# Edits to an antibody Fv against hemerythrin

The target is hemerythrin from Acidobacteriota, possibly a single domain of it: MALITWDARLETGHPTIDEQHKALIDAYNALHYAMKQGKGKDELHKVLSFLADYTVSHFRMEEDLMAAHAYAGAQRHKELHADLVAKVTDLVHKLNSGQAMLTLQVMDFLEGWLVEHIQGEDYRLAQALRA

The starting Fv, with heavy (HC) and light (LC) chains each numbered sequentially: VH: EVQLQQSGPELVKPGASVKVSCKASGYVFTTGNIYWVKQNHGESLEWIAYIKAFHDEIFYNQKFQGKATVTLDKSSSTAFMHLNSLTSEDSAVYYCARASYRSNFWGQGTLVTVSA VL: QAVVTQESALTTSPGETVTLTCRSSTGAVLEDYIRNWVQEKPDHLFSGLIGVFDSRFPGVPARFSGSLTGDKAVLTITGAQTEDEAIYFCALTLETTAVFGGGTKLTVL

Modelled complex:
């Protein structure tokens, strides 16, 4: 499983959104690396919690931009944000309580979500913000 | 909407090769995984391979190593599966499917018949 | 190498709740398995029902739910309808290895 390398395919053209997306990808890559190195549950929990917290902050920034712009797609975009936050929060809780393990399948989900959301919803948001 | 359009049926002799195509539309082609599945005699399903399109990573079921080769053409949003050295055991319907966290769409299937 | 086992056939009636199971020969199905459920309707019409985290795909009716119960994956159809007559496949994925079950033919009479 390869790490996500930042490149032009991930650029939305909005400098703040792109900067925060780079940070999200760095956090995802740190989690992926820690898992591949066989780090213990406490270290994985710490890195996943950082990713979760940064994700919430990033989504709040995007939602503020959507509100300031009166973005027509805001409701659907916010629903996708809420759905991911709920899933990641539940995973963090389950990992901390020993009810779940961080697996390659979970990492594939997170990667796919990030890439599809950035290239789809966040790209459309960035284009709308330029108008 | 996501659509996967597969190439038409193939009737071939033992020892031949076939190439099945899967044309994708309705999504950014690099955001999902493409899976190839064999349906034996209208019943059981077997995974052949999957492709992580963002990374160009390909994973094969060991059973199909050397039998199947999967590729992508990103410029045409088309996935391909090449089957070589065909025998009657390869007669089946072959499907492509796209999966992501929010979709699982299948092509219509491609019938491959290997007959002497 | 793993064998994934499903009931070969089940019969239910409209309005009934029916449960399909999916087991692995290599041991208990744990949270770290990806558990997919796929429906095949007549004329080879395949559609995904349940994916990662037991989530329904968009457009799948709410009567379908996936879960992990004891040592097996479970698909529950709450209030079966006549259009639910189909073959249901589970697929279990651990790491990079994916295996389909043999499919369950559901008859709704």

All structures and binding outcomes here are computed predictions, with no affinity measurements behind them.

## Step 1: HC S100K

HC S100K, in CDR-H3, sharply reduces predicted binding relative to the starting design, which remains the reference. The serine hydrogen-bonds to target E116. Lysine could in principle pair with that glutamate, but the edited Fv cannot be placed reliably on the target. The site may lack room for a long side chain.

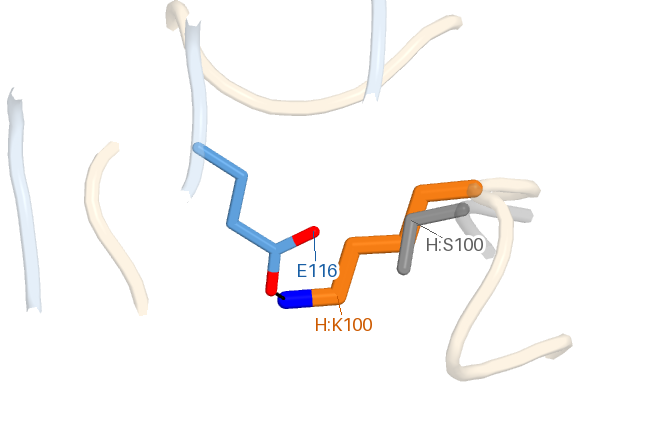
HC S100K beside target E116, with the old side chain gray, the new one orange and the target blue. The close-ups each come from a single predicted structure, whose polar contacts are dashed; the description keeps to bonds found in a majority of the models.

## Step 2: LC E31F and LC S55F

Together, LC E31F in CDR-L1 and LC S55F in CDR-L2 lower predicted affinity and are dropped. The glutamate has no stable partner, and the serine only grazes target K87. LC F31 rests against target L91 and A100, and LC F55 against target D83. These added contacts do not explain the decline, and the step cannot separate the edits.

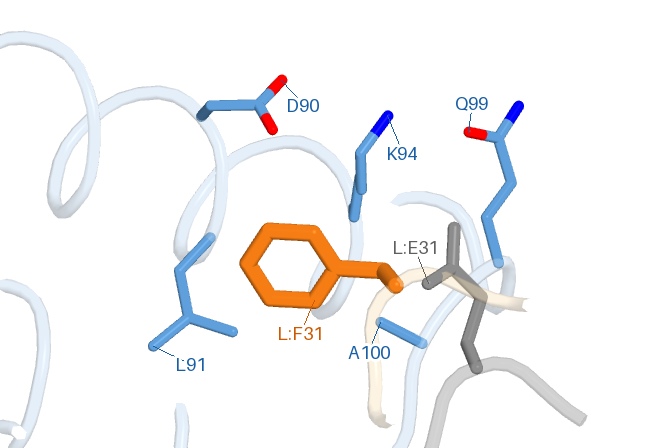
LC E31F with target D90, L91, K94, Q99 and A100.

## Step 3: HC E57K

Predicted binding is improved by HC E57K in CDR-H2, and this design becomes the reference. The glutamate brushes target M1 and A2, the lysine only A2, and HC F54 loses contact with target I4. The contacts offer no clear reason for the gain, though positive charge may suit a target face bearing D108 and E111.

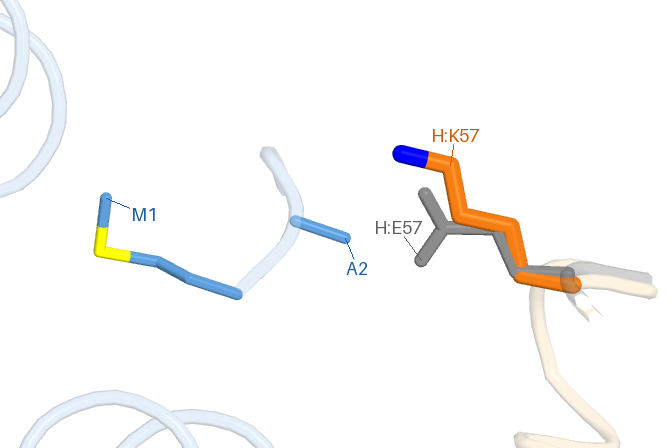
HC E57K near target M1 and A2.

## Step 4: LC F53P and LC L94V

The pair LC F53P (CDR-L2) and LC L94V (CDR-L3) is inferior by the score and is not kept. The phenylalanine lies against target K87, V106 and F109, whereas proline reaches only K87, giving up the hydrophobic partners. Either residue at LC 94 merely skims target Q105. Elsewhere, HC T31 parts from target V115.

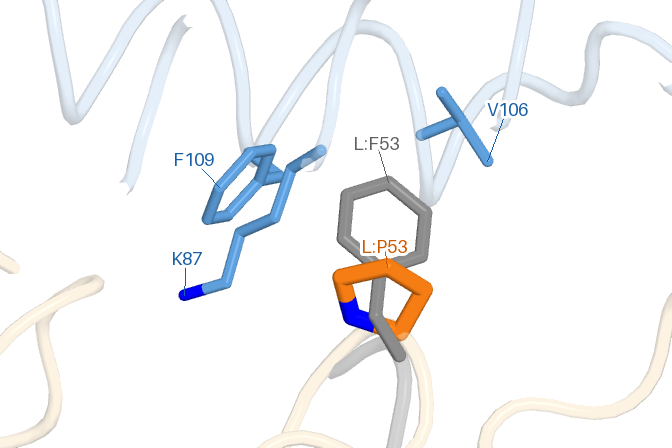
LC F53P with target K87, V106 and F109.

## Step 5: LC L94V

With LC L94V alone, predicted binding is essentially unchanged, and the reference stands. The shorter side chain gives up a marginal contact with target Q105 at no evident cost. This points to LC F53P, and probably the missing ring, as the source of the decline in step 4.

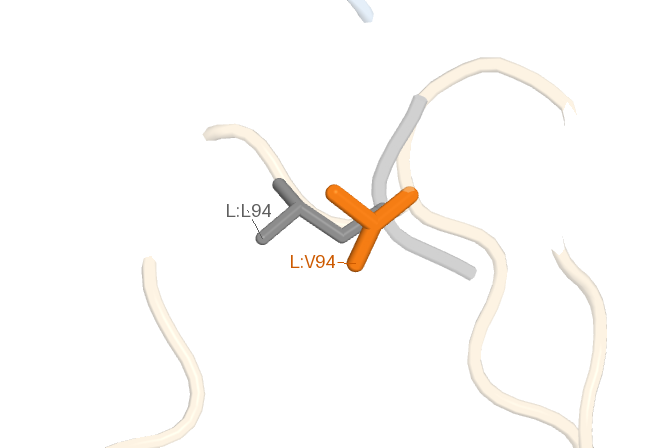
LC L94V, with the old binder overlaid on the new pose and no target residue near enough to draw.

## Step 6: LC F53W

LC F53W gives higher predicted affinity and is carried forward. Tryptophan retains target K87, V106 and F109, extends to L91, and adds a backbone hydrogen bond to Q105. The larger ring plausibly covers this mostly hydrophobic helical patch more fully, consistent with the proline result. HC R102 also gains packing against target E116, and LC D32 against target L104, while HC T31 leaves target V115.

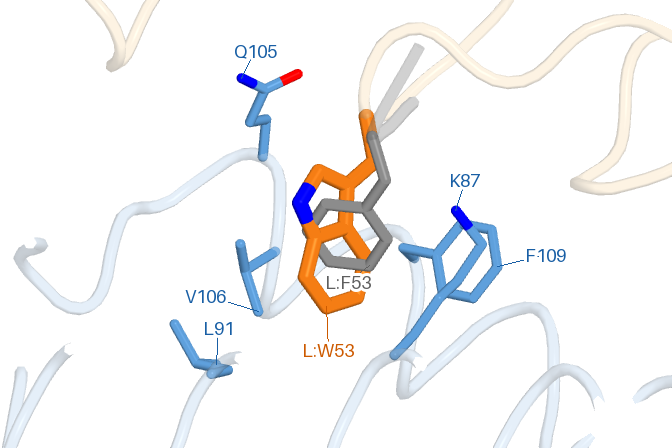
LC F53W among target K87, L91, Q105, V106 and F109.

## Step 7: LC S55F

On its own, LC S55F is comparable to the reference by the score and is not adopted. The serine lightly touches target F109, and phenylalanine packs against it. More aromatic contact seems to add little here, perhaps because LC W53 and HC Y101 already engage that residue.

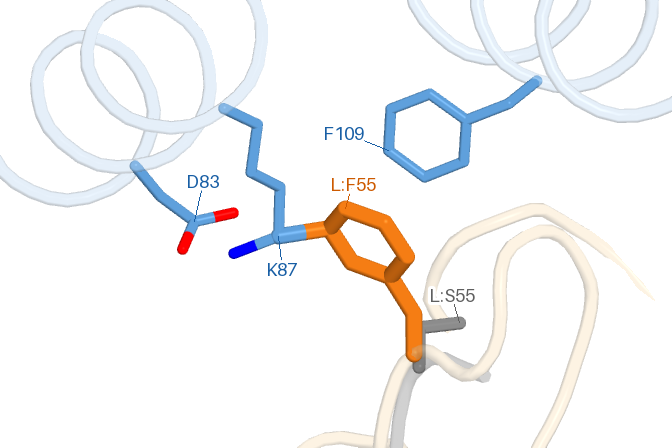
LC S55F with target D83, K87 and F109.

## Step 8: LC R35V

LC R35V, in CDR-L1, leaves predicted binding about the same, so the arginine stays. Both side chains have only a glancing contact with target Q105. LC I34 gains target D108, while the HC K52 salt bridge and HC H55 packing with target E111 disappear, as does the LC E31 backbone bond to target Q105. These shifts have no clear net effect.

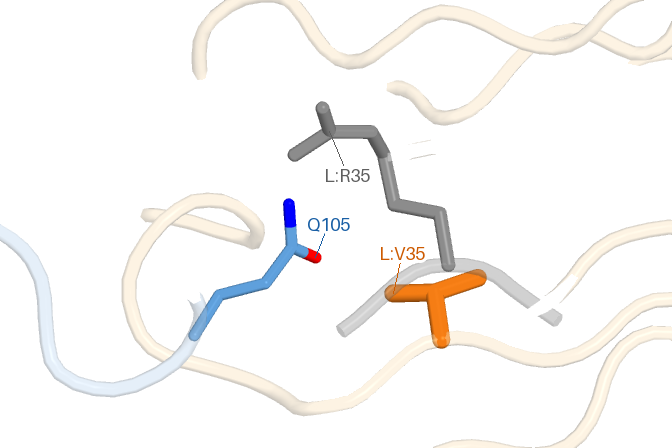
LC R35V beside target Q105.

## Step 9: LC E31F

Predicted affinity is lower with LC E31F alone, and the edit is discarded. In this reference, LC E31 makes a backbone hydrogen bond to target Q105; phenylalanine instead meets target A100. LC D32 loses its hydrogen bond and packing with target L104, and LC V52 leaves target Q105, although LC S55 gains a bond to target K87. The ring may displace CDR-L1.

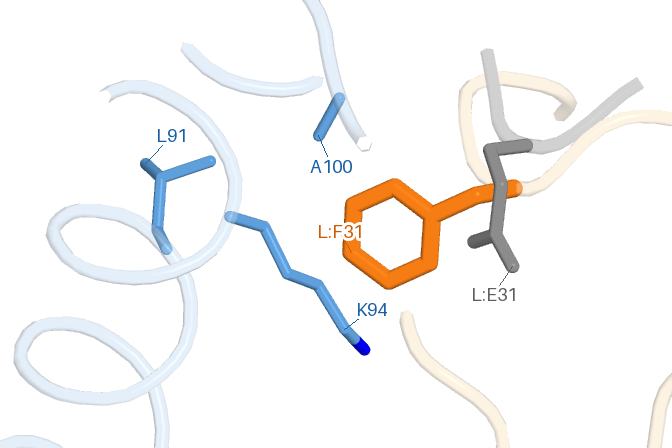
LC E31F with target L91, K94 and A100, the old binder overlaid on the new pose.

## Step 10: HC A53Q and LC F57Y

Combining HC A53Q (CDR-H2) with LC F57Y (CDR-L2) improves predicted binding, and both enter the reference. HC 53 only grazes target R9 before and after, and LC 57 has no persistent target contact in either form. The HC K52 salt bridge to target E111 is lost. The contacts leave the gain unexplained, and neither edit can be credited alone.

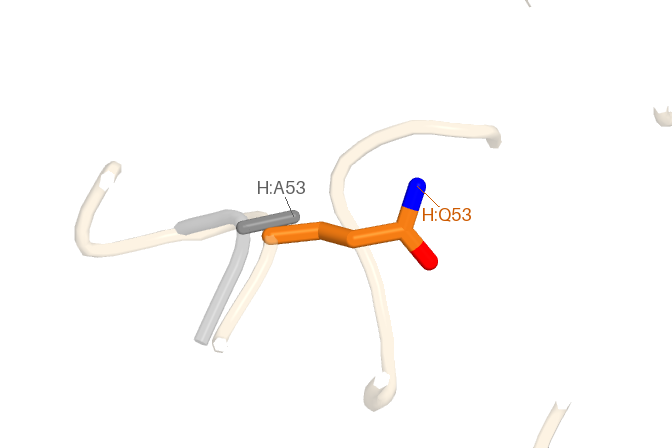
HC A53Q, with no target residue near enough to draw.

## Step 11: LC E31F

On the updated reference, LC E31F greatly reduces predicted binding and is rejected. The backbone bond to target Q105 disappears, and the ring finds no stable partner. LC D32 again releases target L104, and LC W53 loses its own bond to target Q105. The returning salt bridge between HC K52 and target E111 apparently cannot compensate.

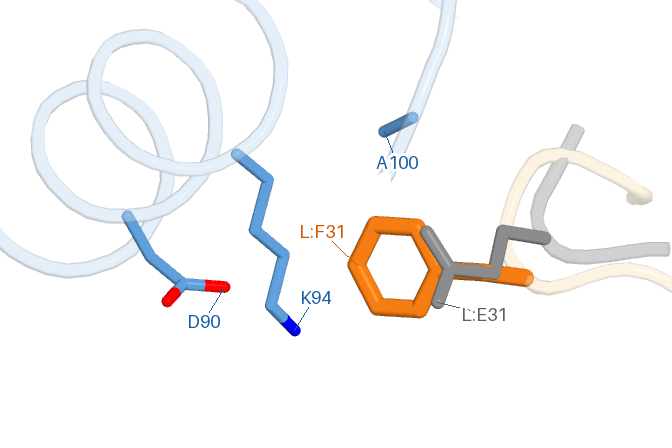
LC E31F with target D90, K94 and A100, the old binder overlaid on the new pose.

## Step 12: LC E31F and LC S55F

LC E31F with LC S55F is far inferior by the score, leaving the reference in place. LC F31 trades the bond to target Q105 for contact with M101 and T103, and LC F55 leans on target K87. HC K52 regains target E111, but LC D32 loses its bond to target L104, and HC V28 and HC T30 lose target Q119.

Every design with LC E31F fares worse, even in step 2, where the glutamate has no bond to lose. The loop may therefore need a polar or acidic residue here to sit well.

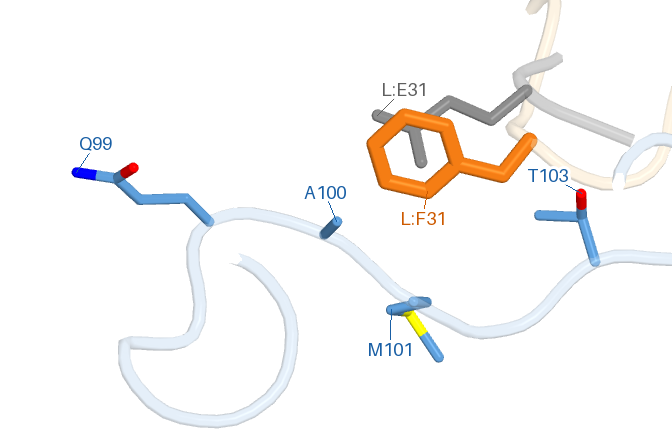
LC E31F with target Q99, A100, M101 and T103.

## Step 13: LC R35V

Predicted binding is again effectively unchanged by LC R35V, which is not retained. Contact with target Q105 stays marginal. LC E31 loses its bond to target Q105 and LC D32 releases target L104, while LC Y33 forms a backbone bond to Q105 and HC F54 regains target I4. The new contacts may offset the lost ones.

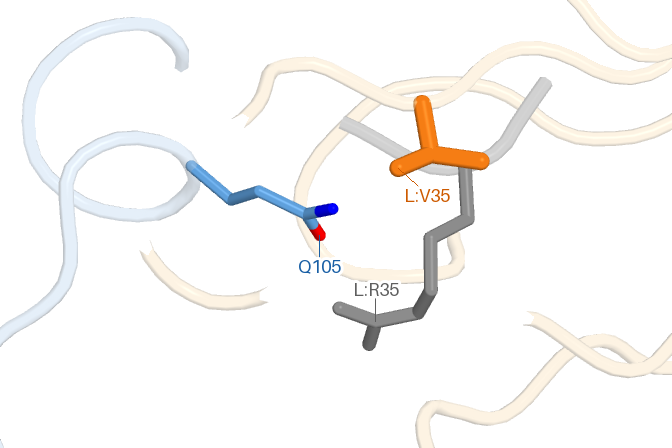
LC R35V next to target Q105.

## Step 14: HC F54W

HC F54W, in CDR-H2, lowers predicted affinity, so phenylalanine stays. Tryptophan preserves the backbone bond to target R9 and the packing against R9, L10 and V115. It also reaches target Q119, which HC T31 ceases to contact. Unlike at LC 53, the bigger ring may crowd a neighbour in a site that is already filled.

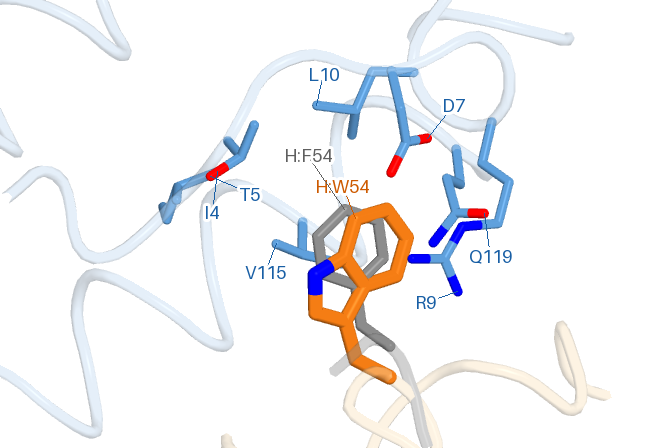
HC F54W with target residues including R9, L10, V115 and Q119.

## Step 15: LC S55F and LC T96G

LC S55F plus LC T96G, in CDR-L3, roughly matches the reference by the score, and neither is kept. Light contacts from LC S55 to target K87 and F109 give way to packing against F109, much as in step 7. LC 96 makes no lasting target contact as threonine or glycine, which fits the neutral result.

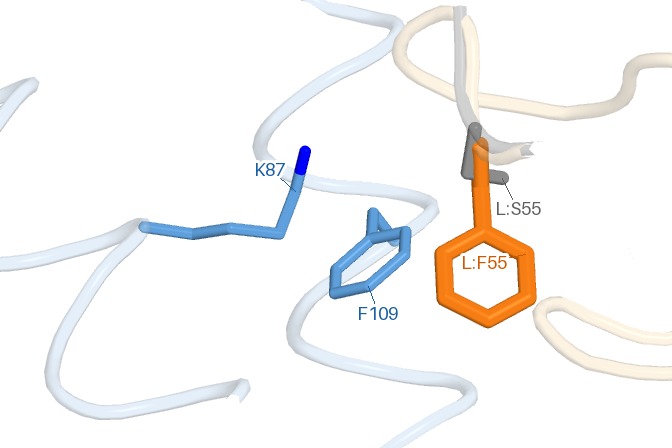
LC S55F with target K87 and F109.

## Step 16: HC F54D and LC I34N

Predicted affinity is much lower with HC F54D and the CDR-L1 edit LC I34N, and both are discarded. Aspartate keeps the backbone bond to target R9 but abandons the packing against R9, L10 and V115, and brings negative charge near E111. Asparagine replaces packing against target Q105 and D108 with a hydrogen bond to D108.

LC W53 gains contacts, but HC T30, HC T31 and HC H55 lose interactions with target Q119, E116 and E111, respectively. Both edits remove hydrophobic surface, so either could be responsible.

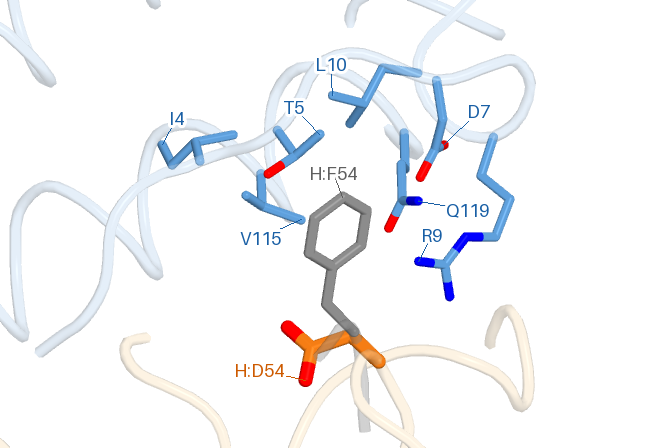
HC F54D with target residues including D7, R9, L10 and V115.

## Step 17: HC S100P

HC S100P strongly reduces predicted binding, and the reference holds. Proline touches target E116 but cannot donate the serine's hydrogen bond. Despite gains at HC K52, HC F54 and LC W53, CDR-H1 loses contacts with target E116 and Q119. Taken with the lysine result, this suggests that HC 100 needs a small hydrogen-bond donor.

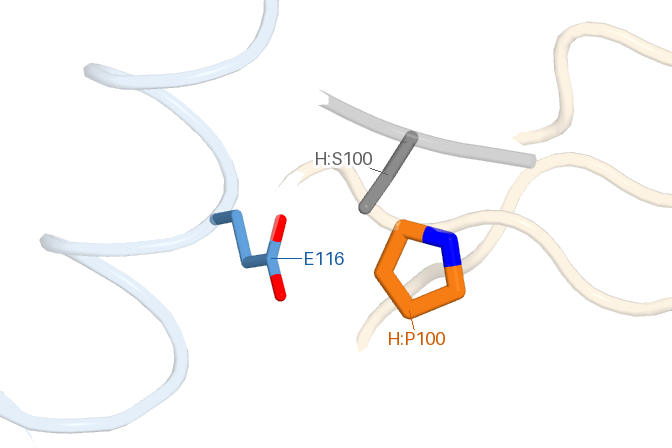
HC S100P beside target E116.

## The design with HC A53Q, HC E57K, LC F53W and LC F57Y

The best design is the reference set in step 10. It is far superior to the start by the score, and its interface is predicted with confidence.

Its sequence: VH: EVQLQQSGPELVKPGASVKVSCKASGYVFTTGNIYWVKQNHGESLEWIAYIKQFHDKIFYNQKFQGKATVTLDKSSSTAFMHLNSLTSEDSAVYYCARASYRSNFWGQGTLVTVSA VL: QAVVTQESALTTSPGETVTLTCRSSTGAVLEDYIRNWVQEKPDHLFSGLIGVWDSRYPGVPARFSGSLTGDKAVLTITGAQTEDEAIYFCALTLETTAVFGGGTKLTVL

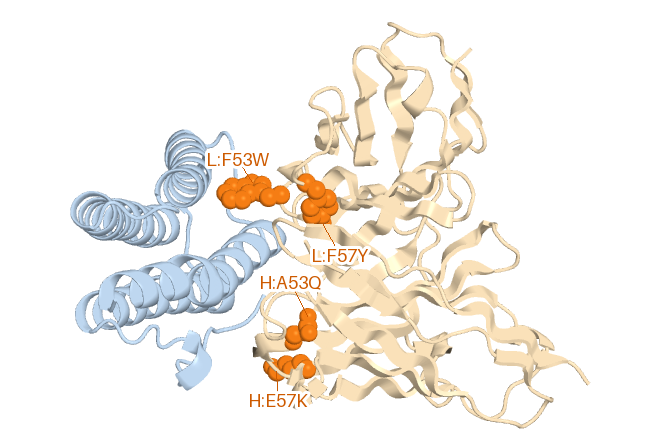
The final complex, with the target pale blue, the binder pale orange and side chains that differ from the start as orange spheres.

## What the predictions favor

The predictions favor aromatic rings sized to their sites: tryptophan at LC 53, against target K87, L91, V106 and F109, and phenylalanine at HC 54, against target R9, L10 and V115. Target E116 appears best served by a small donor at HC 100. The unedited HC R98 and HC R102 form salt bridges with that glutamate, while HC Y101 covers target F109 and W113 and CDR-H1 holds target Q119.

The models also favor keeping LC E31, LC D32 and LC I34 along target T103 to D108. Lysine at HC 57 and the pair HC Q53 and LC Y57 help for reasons the contacts do not reveal.

The predictions argue against lysine or proline at HC 100, phenylalanine at LC 31, tryptophan at HC 54, the combination of HC F54D and LC I34N, and probably proline at LC 53. Extra contact alone, as with phenylalanine at LC 55, does not ensure higher predicted affinity.